User: What is the target?

Advisor: It is a RelE/ParE family toxin from a type II toxin-antitoxin system of Roseburia inulinivorans, possibly just one domain of the protein.

User: Here is its sequence: MFKIIFYEDKNGKCELQRYLIELKRKADNGNKNARINLNKIVAYIDMLEEMGTRIGEPITKHLYGEIWELRPQGNRILYAYYENDTFILLHHFKKKTRKTPKRELEKAVNNLQDYRERMEK

And here is the starting 65-residue minibinder: SLRAIWRLVLRLYKKYGEKVFRAALEAFLELLDDYDDDDDDAEYDVYIYEDDGGRRVYVEFEKRR

The predicted pose of the binder on its target:
Amino acid sequence: MFKIIFYEDKNGKCELQRYLIELKRKADNGNKNARINLNKIVAYIDMLEEMGTRIGEPITKHLYGEIWELRPQGNRILYAYYENDTFILLHHFKKKTRKTPKRELEKAVNNLQDYRERMEK
Amino acid sequence: SLRAIWRLVLRLYKKYGEKVFRAALEAFLELLDDYDDDDDDAEYDVYIYEDDGGRRVYVEFEKRR
Repeated sequence: MFKIIFYEDKNGKCELQRYLIELKRKADNGNKNARINLNKIVAYIDMLEEMGTRIGEPITKHLYGEIWELRPQGNRILYAYYENDTFILLHHFKKKTRKTPKRELEKAVNNLQDYRERMEK
Repeated sequence: SLRAIWRLVLRLYKKYGEKVFRAALEAFLELLDDYDDDDDDAEYDVYIYEDDGGRRVYVEFEKRR
């Protein structure tokens, strides 16, 4: 069992949380595609929480350096391990190409660095 | 519920090991494509079977109601 942390920027804003809230709003208003999308994202995060990276492909994949990728269909969540059995969900984007764009990876790396700088003593 | 089905997948892993787990996981991912919130109270039966060659294991979740 792992701990899951959603990355928040210095202003307390969480990109992924905002997206999930909007999906829930749409799903609660009858949007079936939003409900399916929401259910997949939640299920994938639960799988990571229970098994970590051991869950393996097609659920998750190592990308580069410390950055891993959860792969709920149509979405990608970039995350990293951070000490004490914790995963930090760093960046979300909608999948548009097979290969993860470099800018999305750079965003996750920058967010991880920002997290470390703010949480270090 | 989806969480209940996920716990069934984990129980299959504990009971039958990696091969059955991977088949159950594939079935769970397929279920996620079509999961209807109206089925949140539904109970599911689990079926485990092999193909003709015995090389692959398949798992199916079937709504009881």

Where do they meet?

Advisor: Computation, not experiment, supplies every structure and binding outcome here. The site is a mostly helical stretch of the target, with nonpolar M47, M51, I55 and I59, acidic D46, E49 and E50, and, toward one end, R35, N39 and K40. The binder covers it with two helices and the loop that follows.

User: Taking the best design so far as the parent sequence each time, are the binder substitutions Y13K, R22H, L29V and Y35I bad news for binding?

Advisor: Yes, predicted binding is worse. In the parent sequence, Y13 rests on target M51, R22 hydrogen-bonds to the backbone of target R54 and I55, L29 meets target Y44 and I59, and Y35 grazes target N39. The variant has no reliable pose, and no single substitution can be blamed.

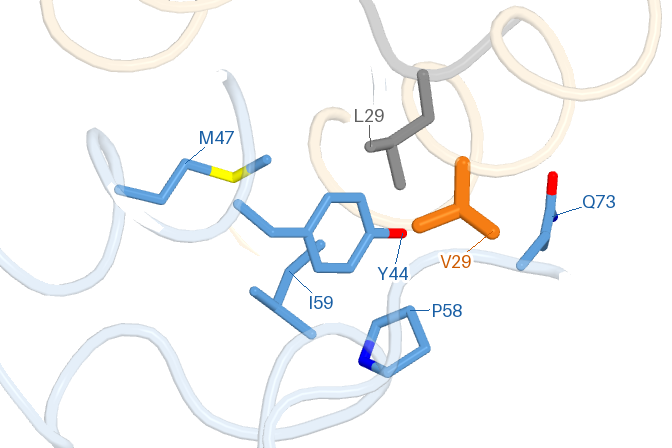
L29V near target Y44, M47, P58, I59 and Q73, with the old side chain gray, the new one orange and target residues blue. These views use one predicted model apiece and draw its polar contacts as dashes; the text goes by what most predictions agree on, which may be fewer bonds.

User: Does R3K weaken or strengthen the grip?

Advisor: Neither, the predicted grip is about the same. R3, in the first helix, forms a salt bridge with target D46. Lysine keeps the positive charge, which may be enough, but its pose is too uncertain to confirm the bridge. R3 stays.

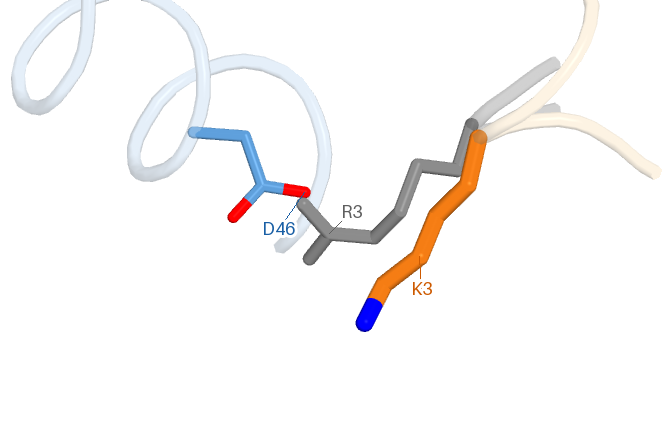
R3K beside target D46.

User: Is binding gained or reduced with D37L?

Advisor: Reduced, in the prediction. Loop residue D37 lies against target R35 and forms a salt bridge with it. The variant cannot be placed confidently, but leucine offers neither charge nor side-chain hydrogen bonds, so it probably suits this polar spot poorly.

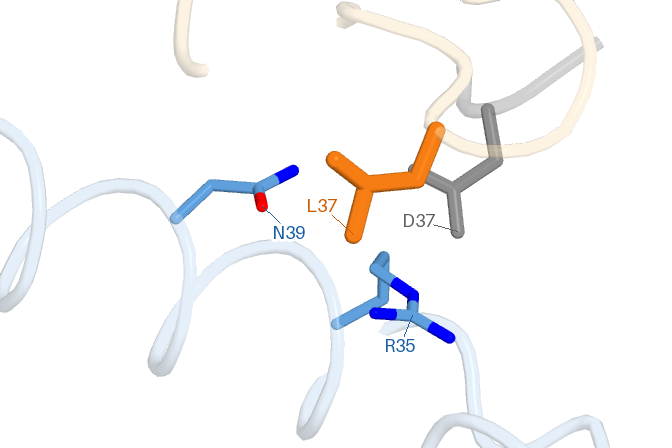
D37L near target R35 and N39, with the variant laid onto the parent's pose.

User: Tighter or looser after W6F, Y13L, K14E and L29I?

Advisor: Tighter, as modelled, and this variant becomes the parent sequence. W6 touches target M47 and E50, while the smaller F6 also reaches M51 and I55, suggesting a better fit to the nonpolar patch. L13 only brushes target M51 and R54, I29 keeps target I59 but loses Y44, and position 14 has no stable contact either way.

Elsewhere, binder R3 adds salt bridges to target E49 and E50 and binder L10 meets target M51, while binder F21 and L25 lose target I55 and M47, respectively. The credit belongs to the whole set.

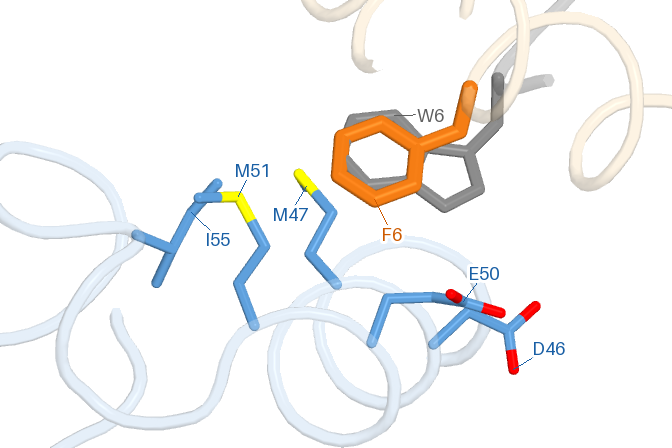
W6F among target D46, M47, E50, M51 and I55.

User: So if I introduce R3N, does binding go down?

Advisor: Yes, predicted binding drops sharply, with no dependable pose. R3 pairs with target D46, E49 and E50, and asparagine is short and neutral. Since lysine is tolerated in the starting design, this acidic cluster seems to favor a long, positive side chain.

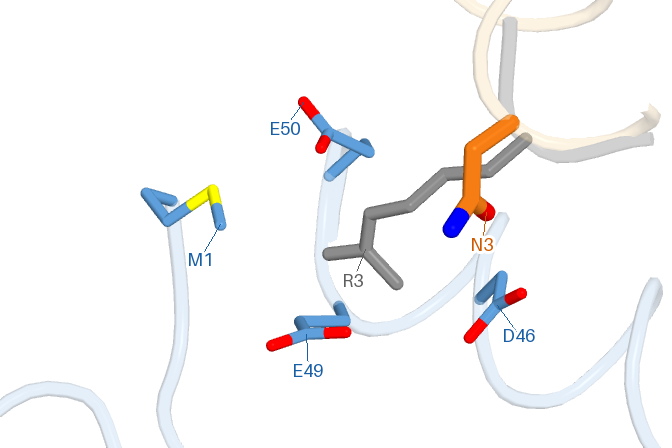
R3N near target M1, D46, E49 and E50, with the variant laid onto the parent's pose.

User: Are L32I and D40E bad news?

Advisor: No, they are predicted to help, and both carry forward. In the second helix, L32 contacts target K40, A43 and Y44, whereas I32 sits against N39 and K40. Binder loop position 40 has no lasting contact before or after, and binder R3 now also nestles against target D46. Isoleucine's branching may fit better, but its effect cannot be separated from that of D40E.

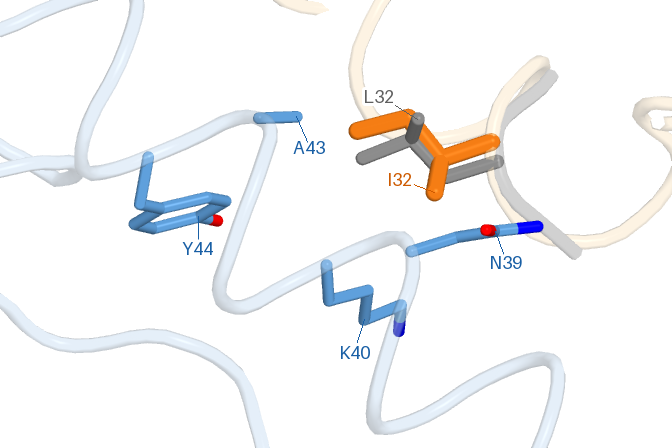
L32I beside target N39, K40, A43 and Y44.

User: Does D36S weaken or strengthen the grip?

Advisor: It weakens the computed grip and is not kept. Neither side chain holds a contact with the target. However, binder D37 loses a hydrogen bond to target N39 while binder Y35 gains one through its backbone, so D36 may help shape the loop.

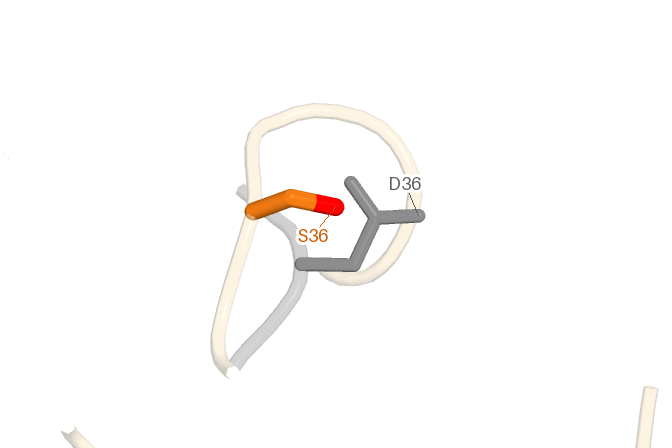
D36S, with no target residue close enough to draw.

User: Is binding gained or reduced with G54P?

Advisor: Neither, predicted binding is essentially unchanged. Proline stiffens a backbone, but this binder loop position makes no steady target contact with either residue. The parent sequence keeps glycine.

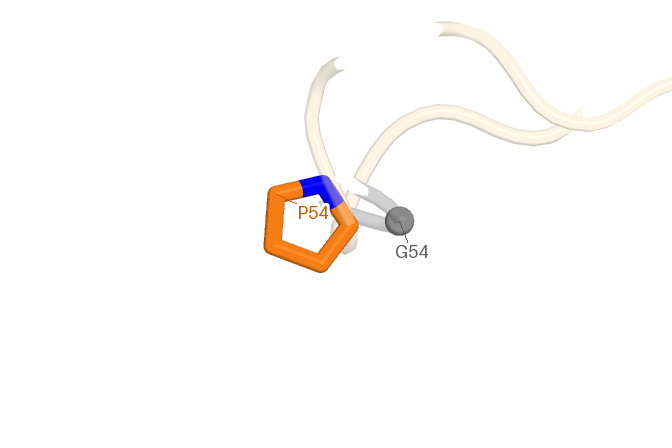
G54P, with no target residue close enough to draw.

User: Tighter or looser after D37N?

Advisor: Tighter, by prediction, and N37 joins the parent sequence. Asparagine gives up the salt bridge to target R35 but still lies against it and keeps the hydrogen bond to target N39. Given the leucine result, a small polar group seems to matter more than charge, though the contacts don't explain the gain itself.

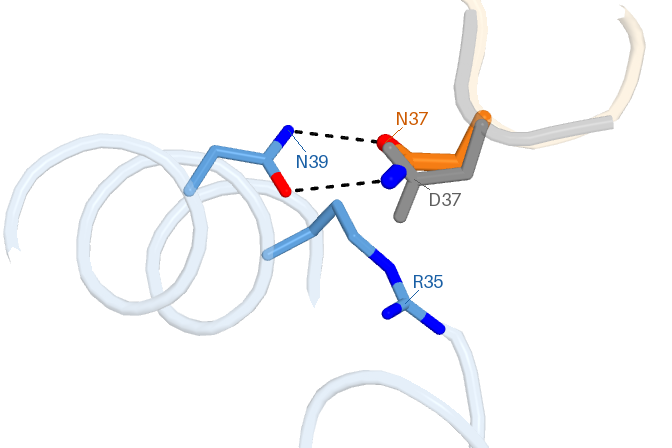
D37N beside target R35 and N39.

User: If I introduce Y58R, does binding go down?

Advisor: No, modelled binding goes up, so R58 is retained. This position in the binder's second strand has no persistent target contact in either form. Binder L25 regains target M47, and the backbone of binder Y35 hydrogen-bonds to target R35, so the benefit is probably indirect.

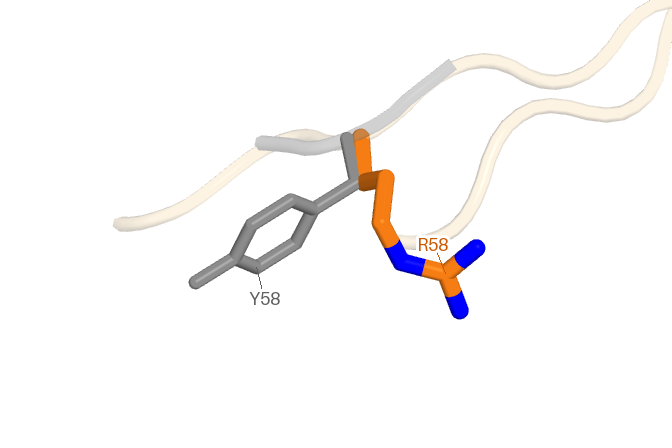
Y58R, with no target residue close enough to draw.

User: Is R3E with R7F bad news?

Advisor: Yes, predicted binding is far worse, and no trustworthy pose emerges. R3 bridges to target D46, E49 and E50, and R7 to E50. Glutamate would likely repel that cluster and phenylalanine cannot form a salt bridge, though their separate costs are unknown.

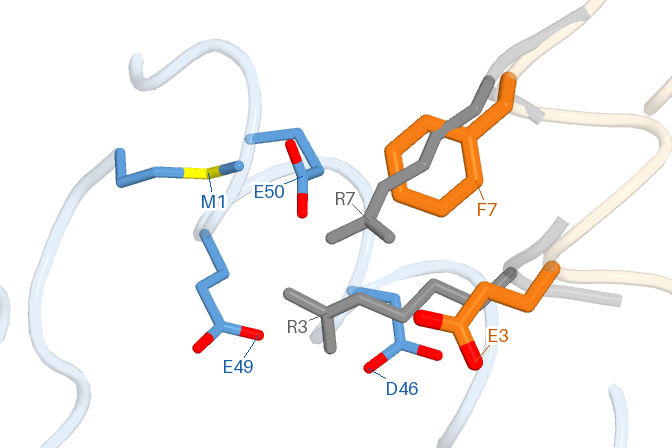
R3E and R7F near target M1, D46, E49 and E50.

User: On the current parent sequence, does D36S weaken or strengthen the grip?

Advisor: It again weakens the predicted grip, still without touching the target steadily. Binder Y35 switches its backbone hydrogen bond from target R35 to N39, and binder N37 loses its bond to N39. The repeat supports a role for D36 in positioning its neighbors.

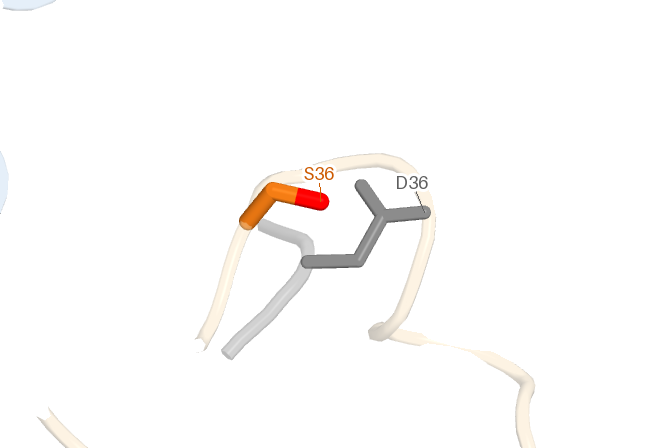
D36S, with no target residue near enough to show.

User: Is binding gained or reduced with F6H, L10D, F28L and I29L?

Advisor: Greatly reduced, as computed, with no reliable pose. In the parent sequence, F6 covers target M47, E50 and I55, L10 meets M51, F28 meets M47 and I29 meets I59. Putting polar histidine and charged aspartate on this greasy surface is a plausible cause, but the two leucines may contribute.

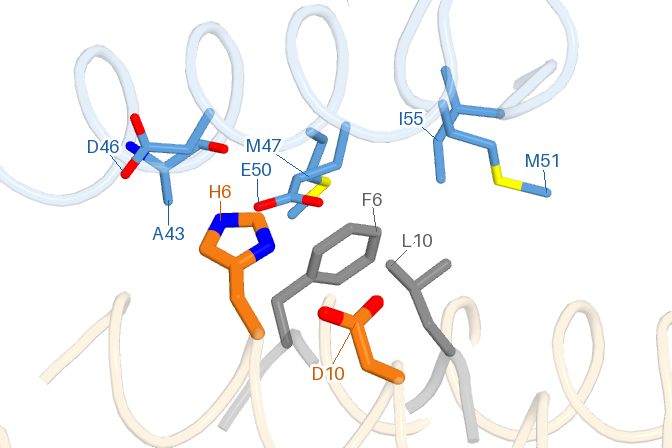
F6H and L10D near target A43, D46, M47, E50, M51 and I55, with the variant laid onto the parent's pose.

User: Tighter or looser after F6W, I29A, I32L and N37D?

Advisor: Much looser, in the prediction, and the pose is uncertain. Positions 6, 32 and 37 revert to their starting residues, undoing substitutions from earlier gains. Alanine is also probably too short to reach target I59 as I29 does. No one substitution is isolated.

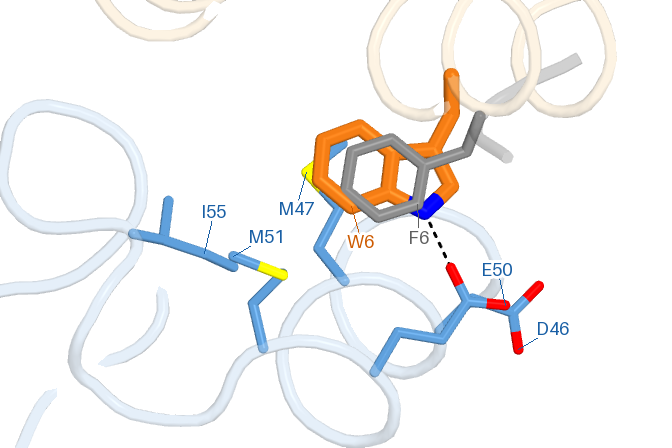
F6W near target D46, M47, E50, M51 and I55.

User: If I introduce F6W and L13F, does binding go down?

Advisor: Yes, predicted binding falls steeply. W6 keeps target M47 and E50 but loses I55, while F13 settles on target M51, which L13 only grazes. Binder F21 and F28 gain target I55 and A43, respectively, but binder R3 loses its packing against target D46 and its bridge to E50. The larger rings may shift the first helix, and the added contacts evidently don't compensate.

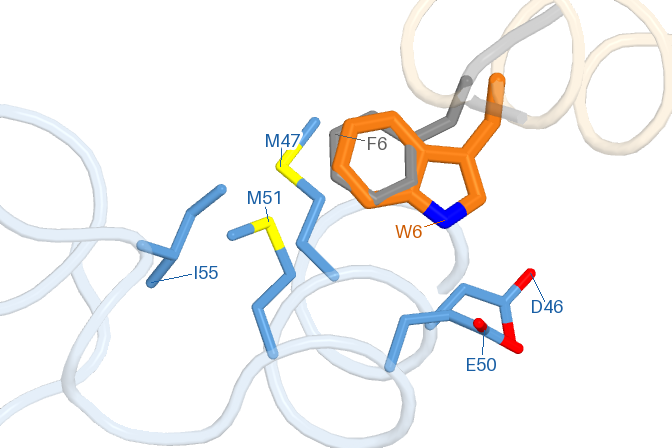
F6W among target D46, M47, E50, M51 and I55.

User: Is N37F bad news?

Advisor: Yes, modelled binding is much worse. Phenylalanine leans on target N39 but cannot replace asparagine's hydrogen bond. Binder L2 also loses target N39, binder L25 loses target M47, and binder Y35 loses its backbone bond to target R35. As with leucine, a nonpolar residue seems ill-suited here.

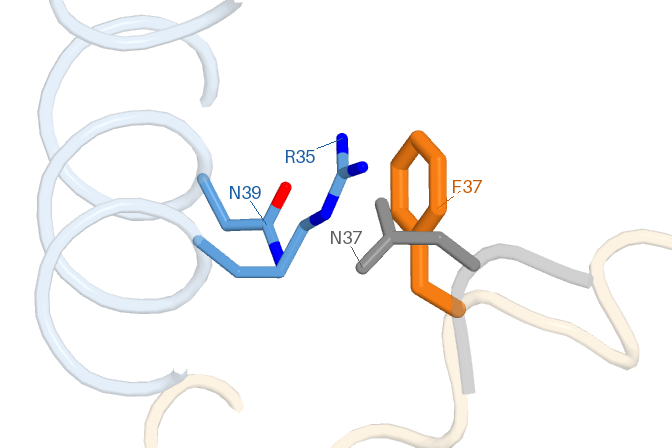
N37F beside target R35 and N39.

User: Does Y35S weaken or strengthen the grip?

Advisor: It greatly weakens the predicted grip, leaving no convincing pose. Binder Y35 bonds to target R35 through its backbone, which serine also has, so that contact doesn't explain the loss. The ring may help support the loop.

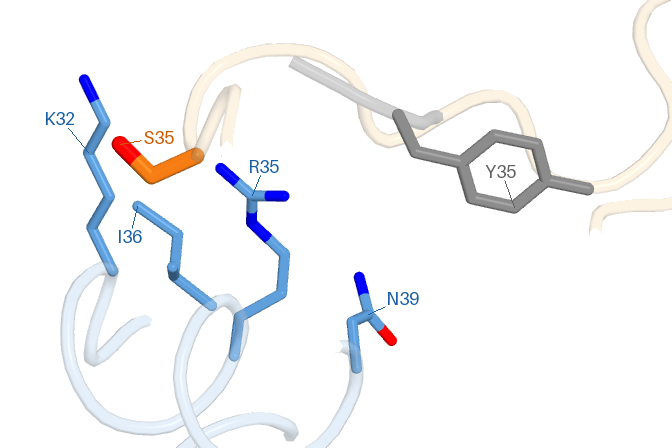
Y35S near target K32, R35, I36 and N39, with the variant laid onto the parent's pose.

User: Which design is best overall?

Advisor: The one carrying W6F, Y13L, K14E, L29I, L32I, D37N, D40E and Y58R. It is predicted to bind far better than the starting design, with a confidently modelled interface.

Its sequence is: SLRAIFRLVLRLLEKYGEKVFRAALEAFIELIDDYDNDDEDAEYDVYIYEDDGGRRVRVEFEKRR

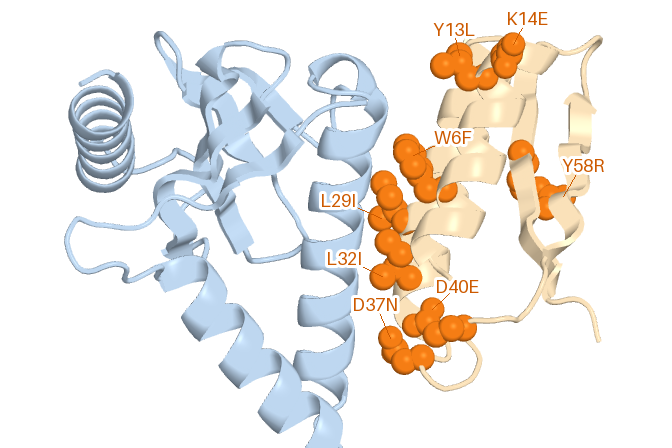
The final complex, with the target pale blue, the binder pale orange and side chains that differ from the start as orange spheres.

User: What does this target want from a binder?

Advisor: The predictions favor a nonpolar core with polar edges. Binder F6, L10, F21, L25, F28 and I29 cover target M47, M51, I55 and I59, while binder L2 and I32 meet the area around target N39 and K40. Evidence for these side chains comes from contacts and grouped substitutions rather than single tests.

At the edges, the predictions favor a long, positive residue at binder position 3 for target D46, E49 and E50, supported by binder R7. Binder R22 bonds to the backbone of target I55 and E57, and binder D33 pairs with target K40. In the loop, they favor tyrosine at 35, aspartate at 36 and asparagine at 37, the last bonding to target N39. R58 appears to help indirectly.

They disfavor losing the positive charge at binder position 3, nonpolar residues at 37 and serine at 35 or 36. Less certainly, they also argue against polar residues in the core and against enlarging binder positions 6 and 13 together.